The binder covers a largely acidic surface on an archease domain-containing protein from Candidatus Lokiarchaeota: a helix bearing carboxylates and nonpolar side chains, with neighbouring loops and strands. The binder itself is a helical miniprotein of 76 residues.

Target sequence, possibly one domain of the protein: MEKNNLFSGYEFLNHPADVWVHAWGKTFEEAIENCVYSLMETMFEGSIIESKITRDIVIEEETKGSLLVAFLSEFLYIFDTDYLIFNHVKIDPIITNSAGKIELHAKCQGEVFDQLKHIPDIEVKAITYSYLEINEEKNRTEIKIVYDI

Starting binder: EKTFYEALLNADNDDLASYLMLRERIRRTIARIEERIAKYERRGDDDKREELEEKLARFEDYLEQAREIVRELRRQ

Structure prediction before any mutation:
Amino acid sequence: MEKNNLFSGYEFLNHPADVWVHAWGKTFEEAIENCVYSLMETMFEGSIIESKITRDIVIEEETKGSLLVAFLSEFLYIFDTDYLIFNHVKIDPIITNSAGKIELHAKCQGEVFDQLKHIPDIEVKAITYSYLEINEEKNRTEIKIVYDI
Amino acid sequence: EKTFYEALLNADNDDLASYLMLRERIRRTIARIEERIAKYERRGDDDKREELEEKLARFEDYLEQAREIVRELRRQ
């Protein structure tokens, strides 16, 4: 289970129908990592996820918003296709490539979902742009985002 | 050793509601695969497109298996 403190973490905000997340970190990369942990908690609360398998994810998008949404959406896709779930994500510093696109490279650790060990909680249908906020400061980034359930 | 879907499709389970939910989950997964095929086709990434087409074929087979199980359970 990920630890919250003043410099890194996530929390769930009140929303009448969907899951609304506030995530923060010292960098944009760390705030995104905490979004992933909030997504795993949403989908599998109470489950212990072990680091048995490593998966690399590479995403290229036009904006930080589309990058965030696309990256989080990959976790829904990977669960649906390969039933792989994650307990650790490390994002390399995000770069702008020669085509002007934003590239994200992540190493993710987890294991194959096992219905005898892991308990599905909330089905997440989509990562949305609803109420999306990305607020970057020198030593702090905050993200607010909604998962459609 | 077995995929999540293979394990569920081969389970000794006669709960119709479980298989209706599994069928719909498989349909959603197919839609996600199709969206990605369209994305990588537009970007000209043939390797990712071909990988996804192989996944699509596998999930279409899972869908047919789920449909058959639902049909069989409804006859009971």

All structures and effects on binding described here come from prediction, not from laboratory tests. Each trial edits the best design so far, called the template. Target residues are always marked as such, and all others belong to the binder.

## Trial 1

What follows from p.Ile33Val, in helix 2?

Result: Computed binding is about the same, and the template stays. Isoleucine rests against target Thr81, whereas the shorter valine only grazes target Tyr77 and Thr81. The closer packing seems to add little.

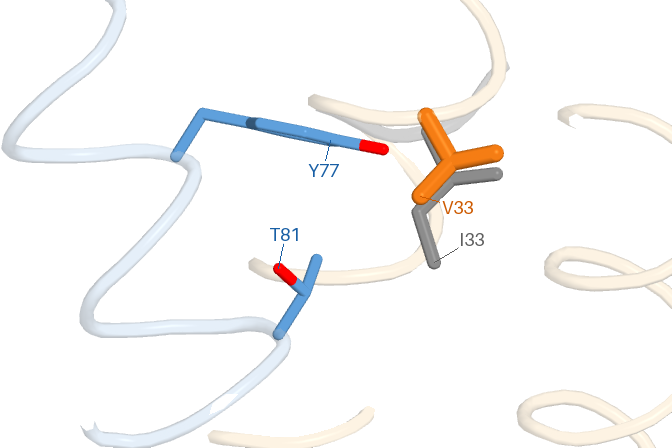
The edit p.Ile33Val, with the old side chain gray, the new one orange, and target Tyr77 and Thr81 blue. Only one of the repeated predictions is pictured each time, with dashes for its possible hydrogen bonds; the discussion ignores those that don't recur across predictions.

## Trial 2

How do p.Phe4Leu in helix 1 and p.Ala17Ser in helix 2 fare together?

Result: Computed binding goes up, and both edits enter the template. Phe4 lies against target Tyr83 and Phe113, while Leu4 meets target Asp82 and Tyr83. Position 17 has no lasting contact either way, so leucine is the likelier cause, though neither edit is tested alone.

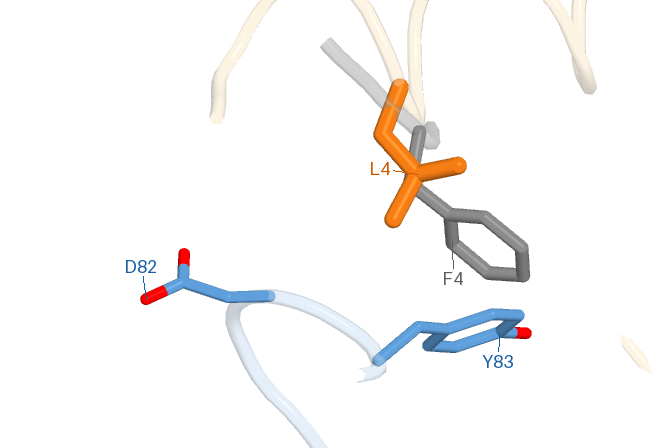
The edit p.Phe4Leu beside target Asp82 and Tyr83, with the old binder laid onto the new pose.

## Trial 3

What if p.Arg36Phe puts a ring in helix 2?

Result: The variant is expected to be a weaker binder and is dropped. Phenylalanine keeps the packing with target Tyr77 but cannot form arginine's salt bridge to target Glu74, a plausible cost in this template.

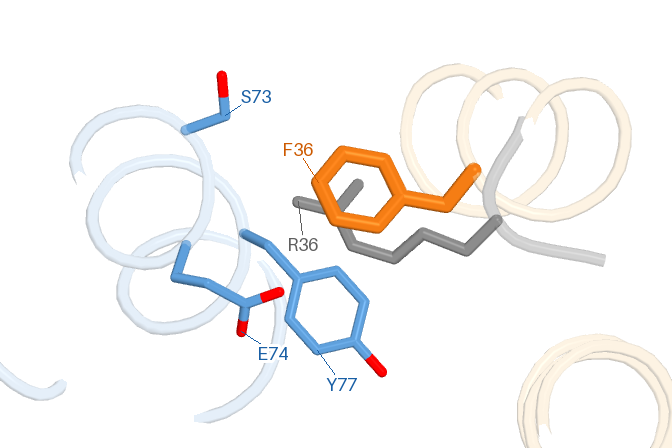
The edit p.Arg36Phe near target Ser73, Glu74 and Tyr77.

## Trial 4

What does p.Leu8Tyr do in helix 1?

Result: Computed binding holds level, so Leu8 remains. Both side chains lean on target Tyr83, and the ring and hydroxyl bring no evident advantage.

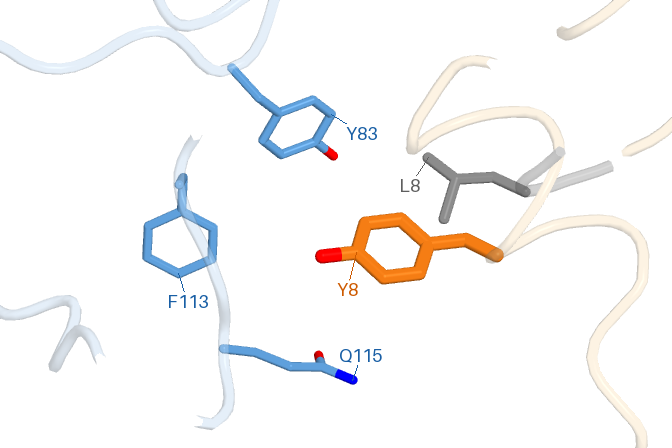
The edit p.Leu8Tyr with target Tyr83, Phe113 and Gln115.

## Trial 5

What comes of p.Arg32Glu, a charge reversal in helix 2?

Result: Computed binding goes down sharply, and Arg32 stays. Arginine lies across target Leu76, Tyr77 and Asp80, forms a salt bridge with that aspartate and hydrogen-bonds to the backbone of target Lys125. The variant cannot be placed reliably, perhaps because glutamate forfeits these bonds and brings like charges together.

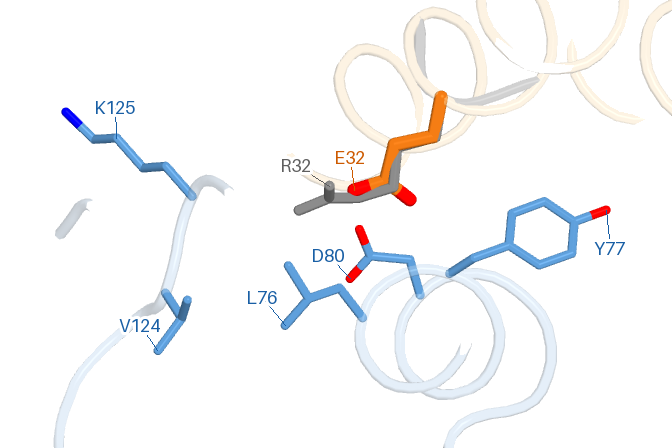
The p.Arg32Glu variant laid onto the earlier pose, with target Leu76, Tyr77, Asp80, Val124 and Lys125.

## Trial 6

What happens with p.Glu1Leu at the chain's start and p.Arg25Gln in helix 2?

Result: A weaker binder is expected, and neither edit is kept. Arg25 forms a salt bridge with target Asp80 and both packs against and hydrogen-bonds to target Tyr83. Glutamine offers only a hydrogen bond to target Asp80. That probably matters more than position 1 losing its faint touch on target Asp82, but the edits are not separated.

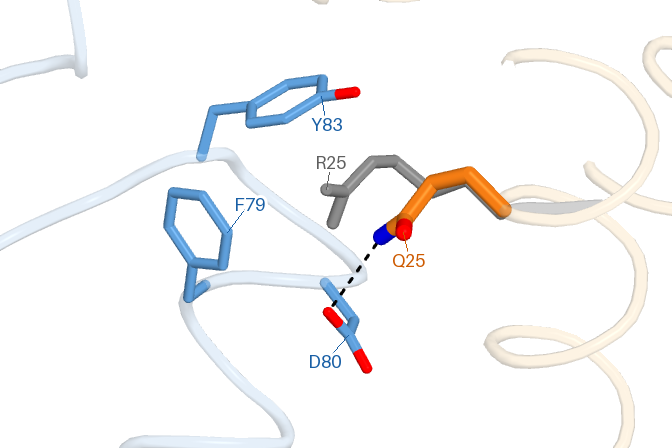
The edit p.Arg25Gln among target Phe79, Asp80 and Tyr83.

## Trial 7

How does the design respond to p.Arg43Glu, late in helix 2?

Result: Computed binding falls steeply, so the template stands. Arg43 pairs with target Glu61 and hydrogen-bonds to the backbone of target Glu60. No dependable pose emerges for the variant, whose glutamate would presumably be repelled by this acidic strand.

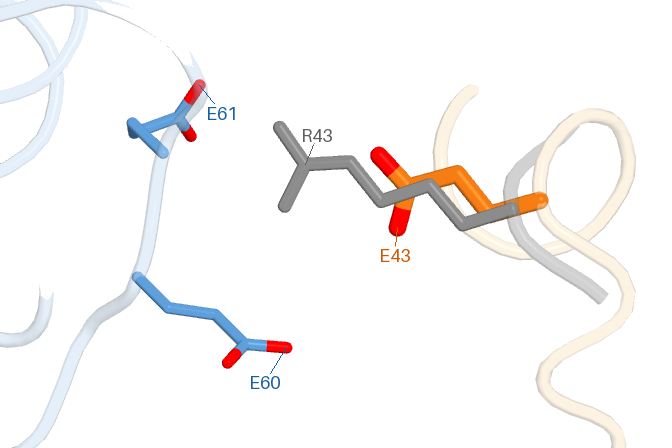
The edit p.Arg43Glu beside target Glu60 and Glu61.

## Trial 8

What is the effect of p.Ile37Val in helix 2?

Result: This is expected to be a stronger binder and becomes the template. Neither residue makes steady contact with the target, and the contacts do not explain the gain.

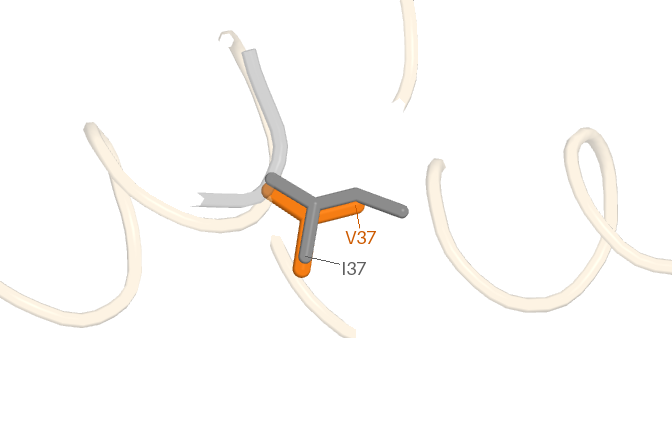
The edit p.Ile37Val, with no target residue close enough to draw.

## Trial 9

What about p.Arg32Asp combined with p.Phe59Gln in helix 3?

Result: Computed binding goes far down, and both edits are discarded. They remove the arginine that bonds to target Asp80 and Lys125, and the ring that rests on target Thr81. The variant's placement is uncertain. Trial 5 suggests that an acid at position 32 could be enough to cause the drop.

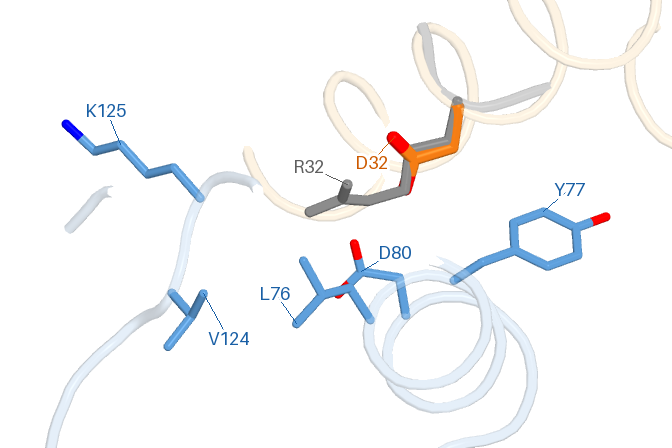
The edit p.Arg32Asp, overlaid on the earlier pose, with target Leu76, Tyr77, Asp80, Val124 and Lys125.

## Trial 10

Where does p.Leu4Val take the design?

Result: Computed binding rises, and Val4 is carried forward. It keeps leucine's contact with target Tyr83 and gives up target Asp82. Meanwhile Tyr5 reaches target Tyr83, Thr29 meets target Thr81, and Arg25 hydrogen-bonds to the backbone of target Phe79. A smaller side chain may let these residues settle closer.

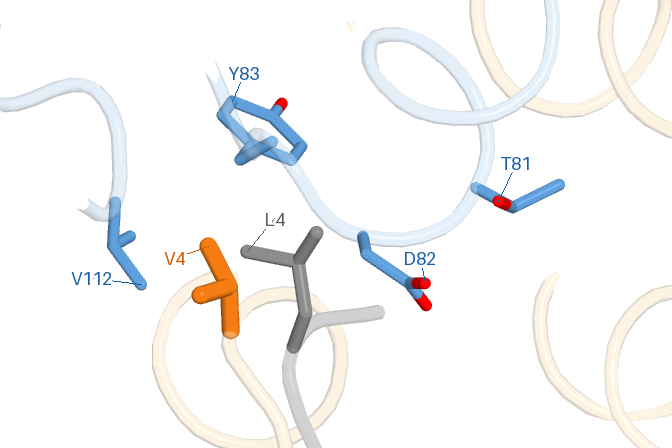
The edit p.Leu4Val with target Thr81, Asp82, Tyr83 and Val112.

## Trial 11

What do p.Val4Trp and p.Tyr5Phe do to the helix 1 interface?

Result: The pair is expected to give a much weaker binder and is set aside. Tryptophan adds target Phe79 and Phe113 to valine's contact, but position 5 loses its hydrogen bond to the backbone of target Asp80, and Arg25 lets go of target Tyr83 and the backbone of target Phe79. The added bulk, the missing hydroxyl or both could be responsible.

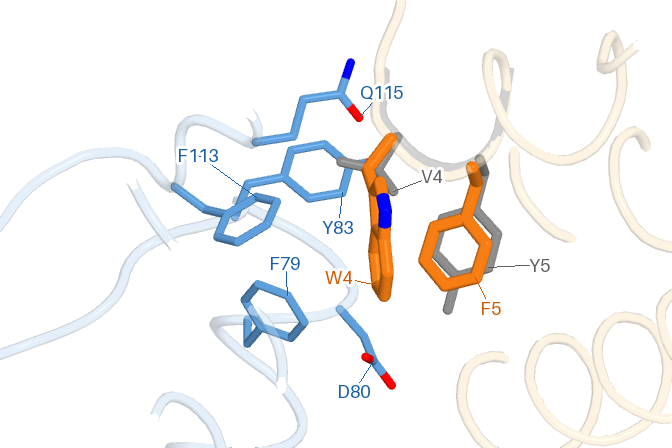
The edits p.Val4Trp and p.Tyr5Phe near target Phe79, Asp80, Tyr83 and Phe113, with the old binder laid onto the new pose.

## Trial 12

How does p.Thr29Ala, in helix 2, turn out?

Result: Computed binding goes up, and Ala29 joins the template. Alanine loses threonine's hydrogen bond to the backbone of target Asp80 but still sits against target Asp80 and Thr81. Arg28 now packs against that aspartate, and Arg32 gains a hydrogen bond to the backbone of target Val124, suggesting that alanine makes room for the arginines.

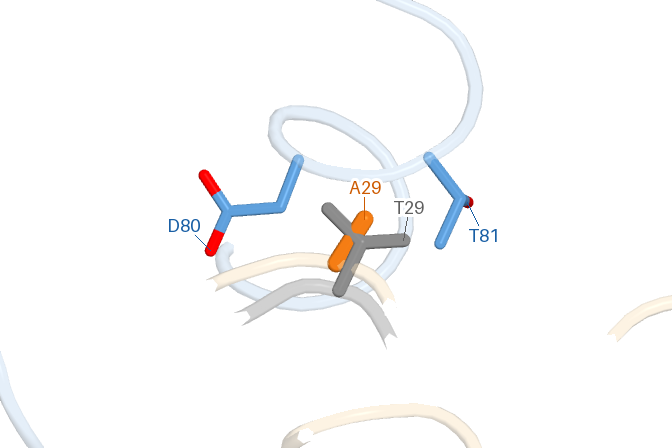
The edit p.Thr29Ala against target Asp80 and Thr81.

## Trial 13

What if p.Leu8Phe accompanies p.Arg28Lys in helix 2?

Result: A far weaker binder is expected, so neither edit survives. In the template, Leu8 touches target Tyr83, and Arg28 forms salt bridges with target Asp80 and Glu123. Lysine may span these acids less well than arginine's broad guanidinium group, but the variant has no trustworthy pose, and phenylalanine may share the blame.

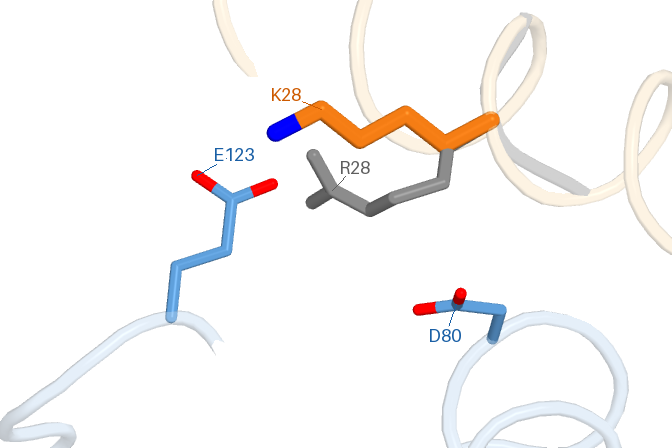
The edit p.Arg28Lys, overlaid on the earlier pose, with target Asp80 and Glu123.

## Trial 14

What does p.Glu24Tyr bring to helix 2?

Result: Computed binding is essentially unchanged, and Glu24 stays. Tyrosine reaches target Glu123 where glutamate has no steady partner, and Arg25 gains a salt bridge to the same residue. The loss of Arg28's packing against target Asp80 may offset this.

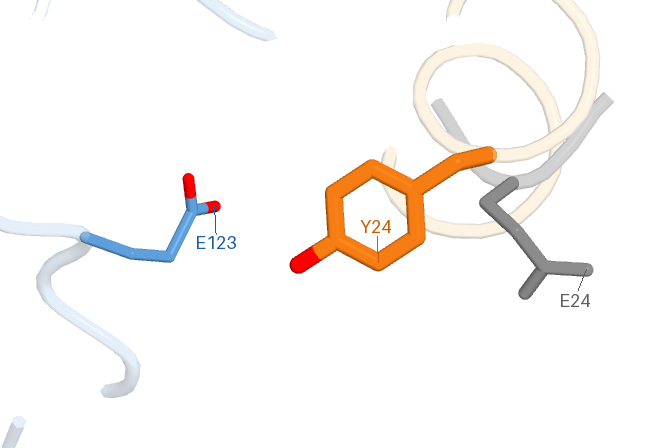
The edit p.Glu24Tyr beside target Glu123.

## Trial 15

What follows when p.Glu68Ala removes a charge from helix 3?

Result: An about equally strong binder is expected, and the edit is not adopted. This fits a position where neither side chain engages the target.

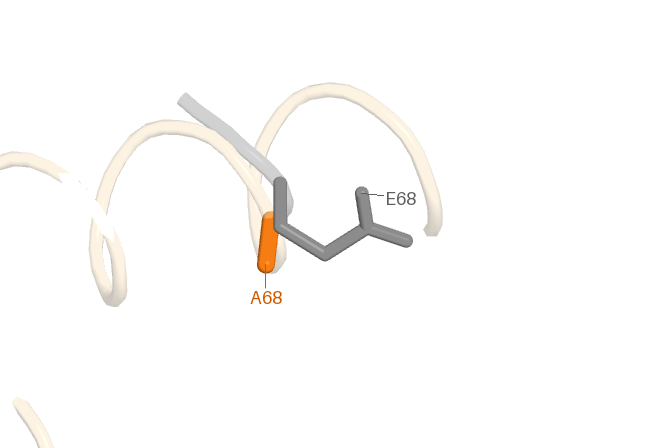
The edit p.Glu68Ala, with no target residue near enough to show.

## Trial 16

How does p.Arg36Lys compare with the template?

Result: Computed binding drops a long way, and Arg36 is retained. Like arginine, lysine is modelled pairing with target Glu74 and lying against target Tyr77, so the contacts leave the loss unexplained.

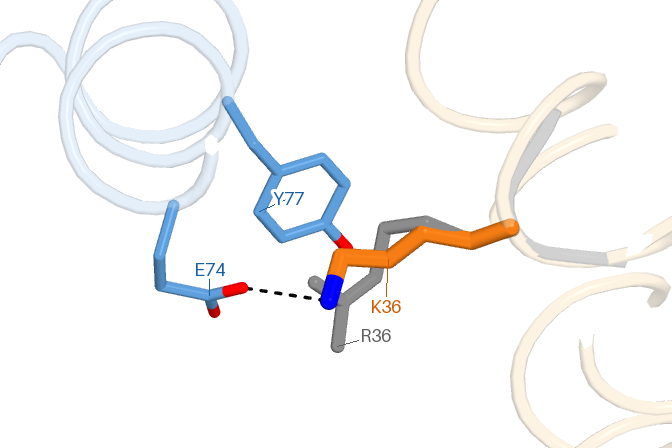
The edit p.Arg36Lys with target Glu74 and Tyr77.

## Trial 17

What does p.Arg36Phe do now that the template carries Val4, Ala29 and Val37?

Result: Computed binding stays about level, and the template keeps arginine. The salt bridge to target Glu74 goes, but the ring lies against target Ser73, Glu74 and Tyr77, and Leu52 also meets that tyrosine. This packing, broader than in trial 3, may compensate.

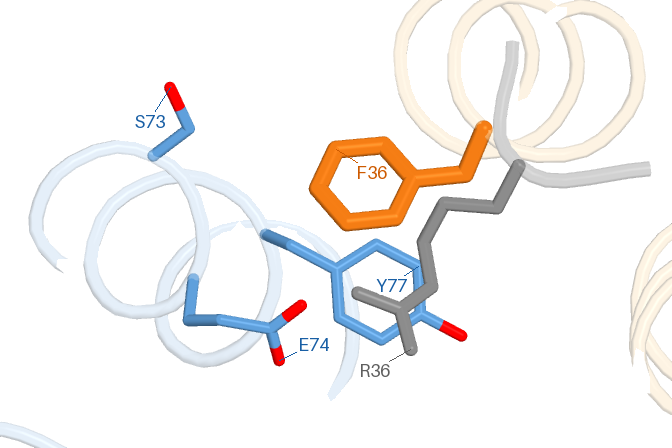
The edit p.Arg36Phe alongside target Ser73, Glu74 and Tyr77.

## Trial 18

What happens when p.Arg32Tyr introduces a neutral aromatic residue?

Result: The variant is expected to be a much weaker binder and is dropped. It has no reliable placement. Tyrosine cannot reproduce arginine's salt bridge to target Asp80 and is unlikely to match its backbone bonds to target Val124 and Lys125. Losing arginine thus appears costly even without adding an acid.

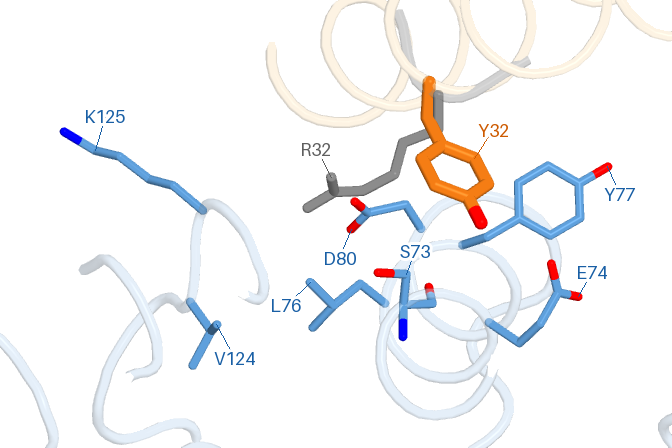
The p.Arg32Tyr variant laid onto the earlier pose, near target Leu76, Tyr77, Asp80, Val124 and Lys125.

## Trial 19

How does p.Glu24Tyr fare alongside p.Leu52His in helix 3?

Result: Computed binding hardly moves, and the template stands. Where leucine only brushes target Tyr77, histidine packs against it and forms a hydrogen bond, while Tyr24 just skims target Glu123. Losses may cancel the gains: Arg28 no longer packs against target Asp80, and Arg43 loses its backbone bond to target Glu60.

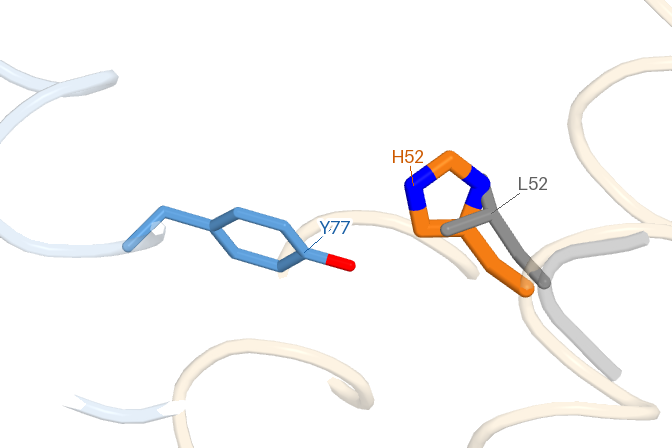
The edit p.Leu52His beside target Tyr77.

## The final design

The best design is the template from trial 12, expected to be a much stronger binder than the start. Its net edits are p.Phe4Val, p.Ala17Ser, p.Thr29Ala and p.Ile37Val.

Final binder: EKTVYEALLNADNDDLSSYLMLRERIRRAIARIEERVAKYERRGDDDKREELEEKLARFEDYLEQAREIVRELRRQ

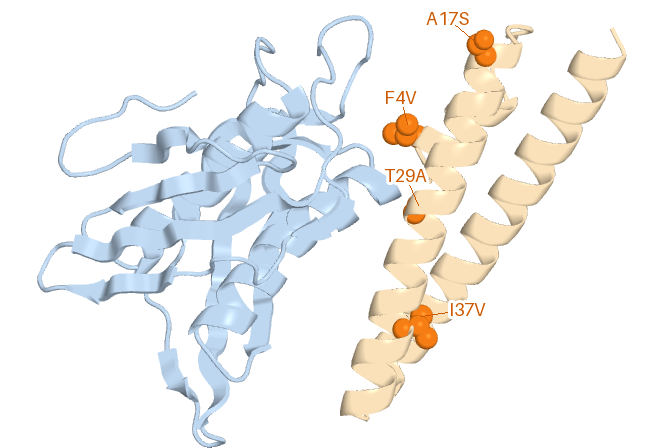
The final complex, with the target pale blue, the binder pale orange and side chains that differ from the start as orange spheres.

What does this target want from a binder?

The predictions favor a row of arginines along helix 2, facing the target's acids: Arg28 at target Asp80 and Glu123, Arg32 at target Asp80 and nearby backbone, Arg36 at target Glu74, and Arg43 at target Glu61. Single edits support Arg32 and Arg43 most clearly. Position 36 tolerates phenylalanine in the later template only, and lysine fares poorly despite its charge.

Around target Asp80, Thr81 and Tyr83, the predictions favor small side chains, valine at position 4 and alanine at 29. Position 8 accepts leucine or tyrosine. Tyr5, Arg25 and Arg28 look worth keeping, although each is changed only in paired edits. The predictions argue against acids at positions 32 and 43, tyrosine at 32 and probably bulk at 4, and they show no clear reward for the added contacts at positions 24 and 52.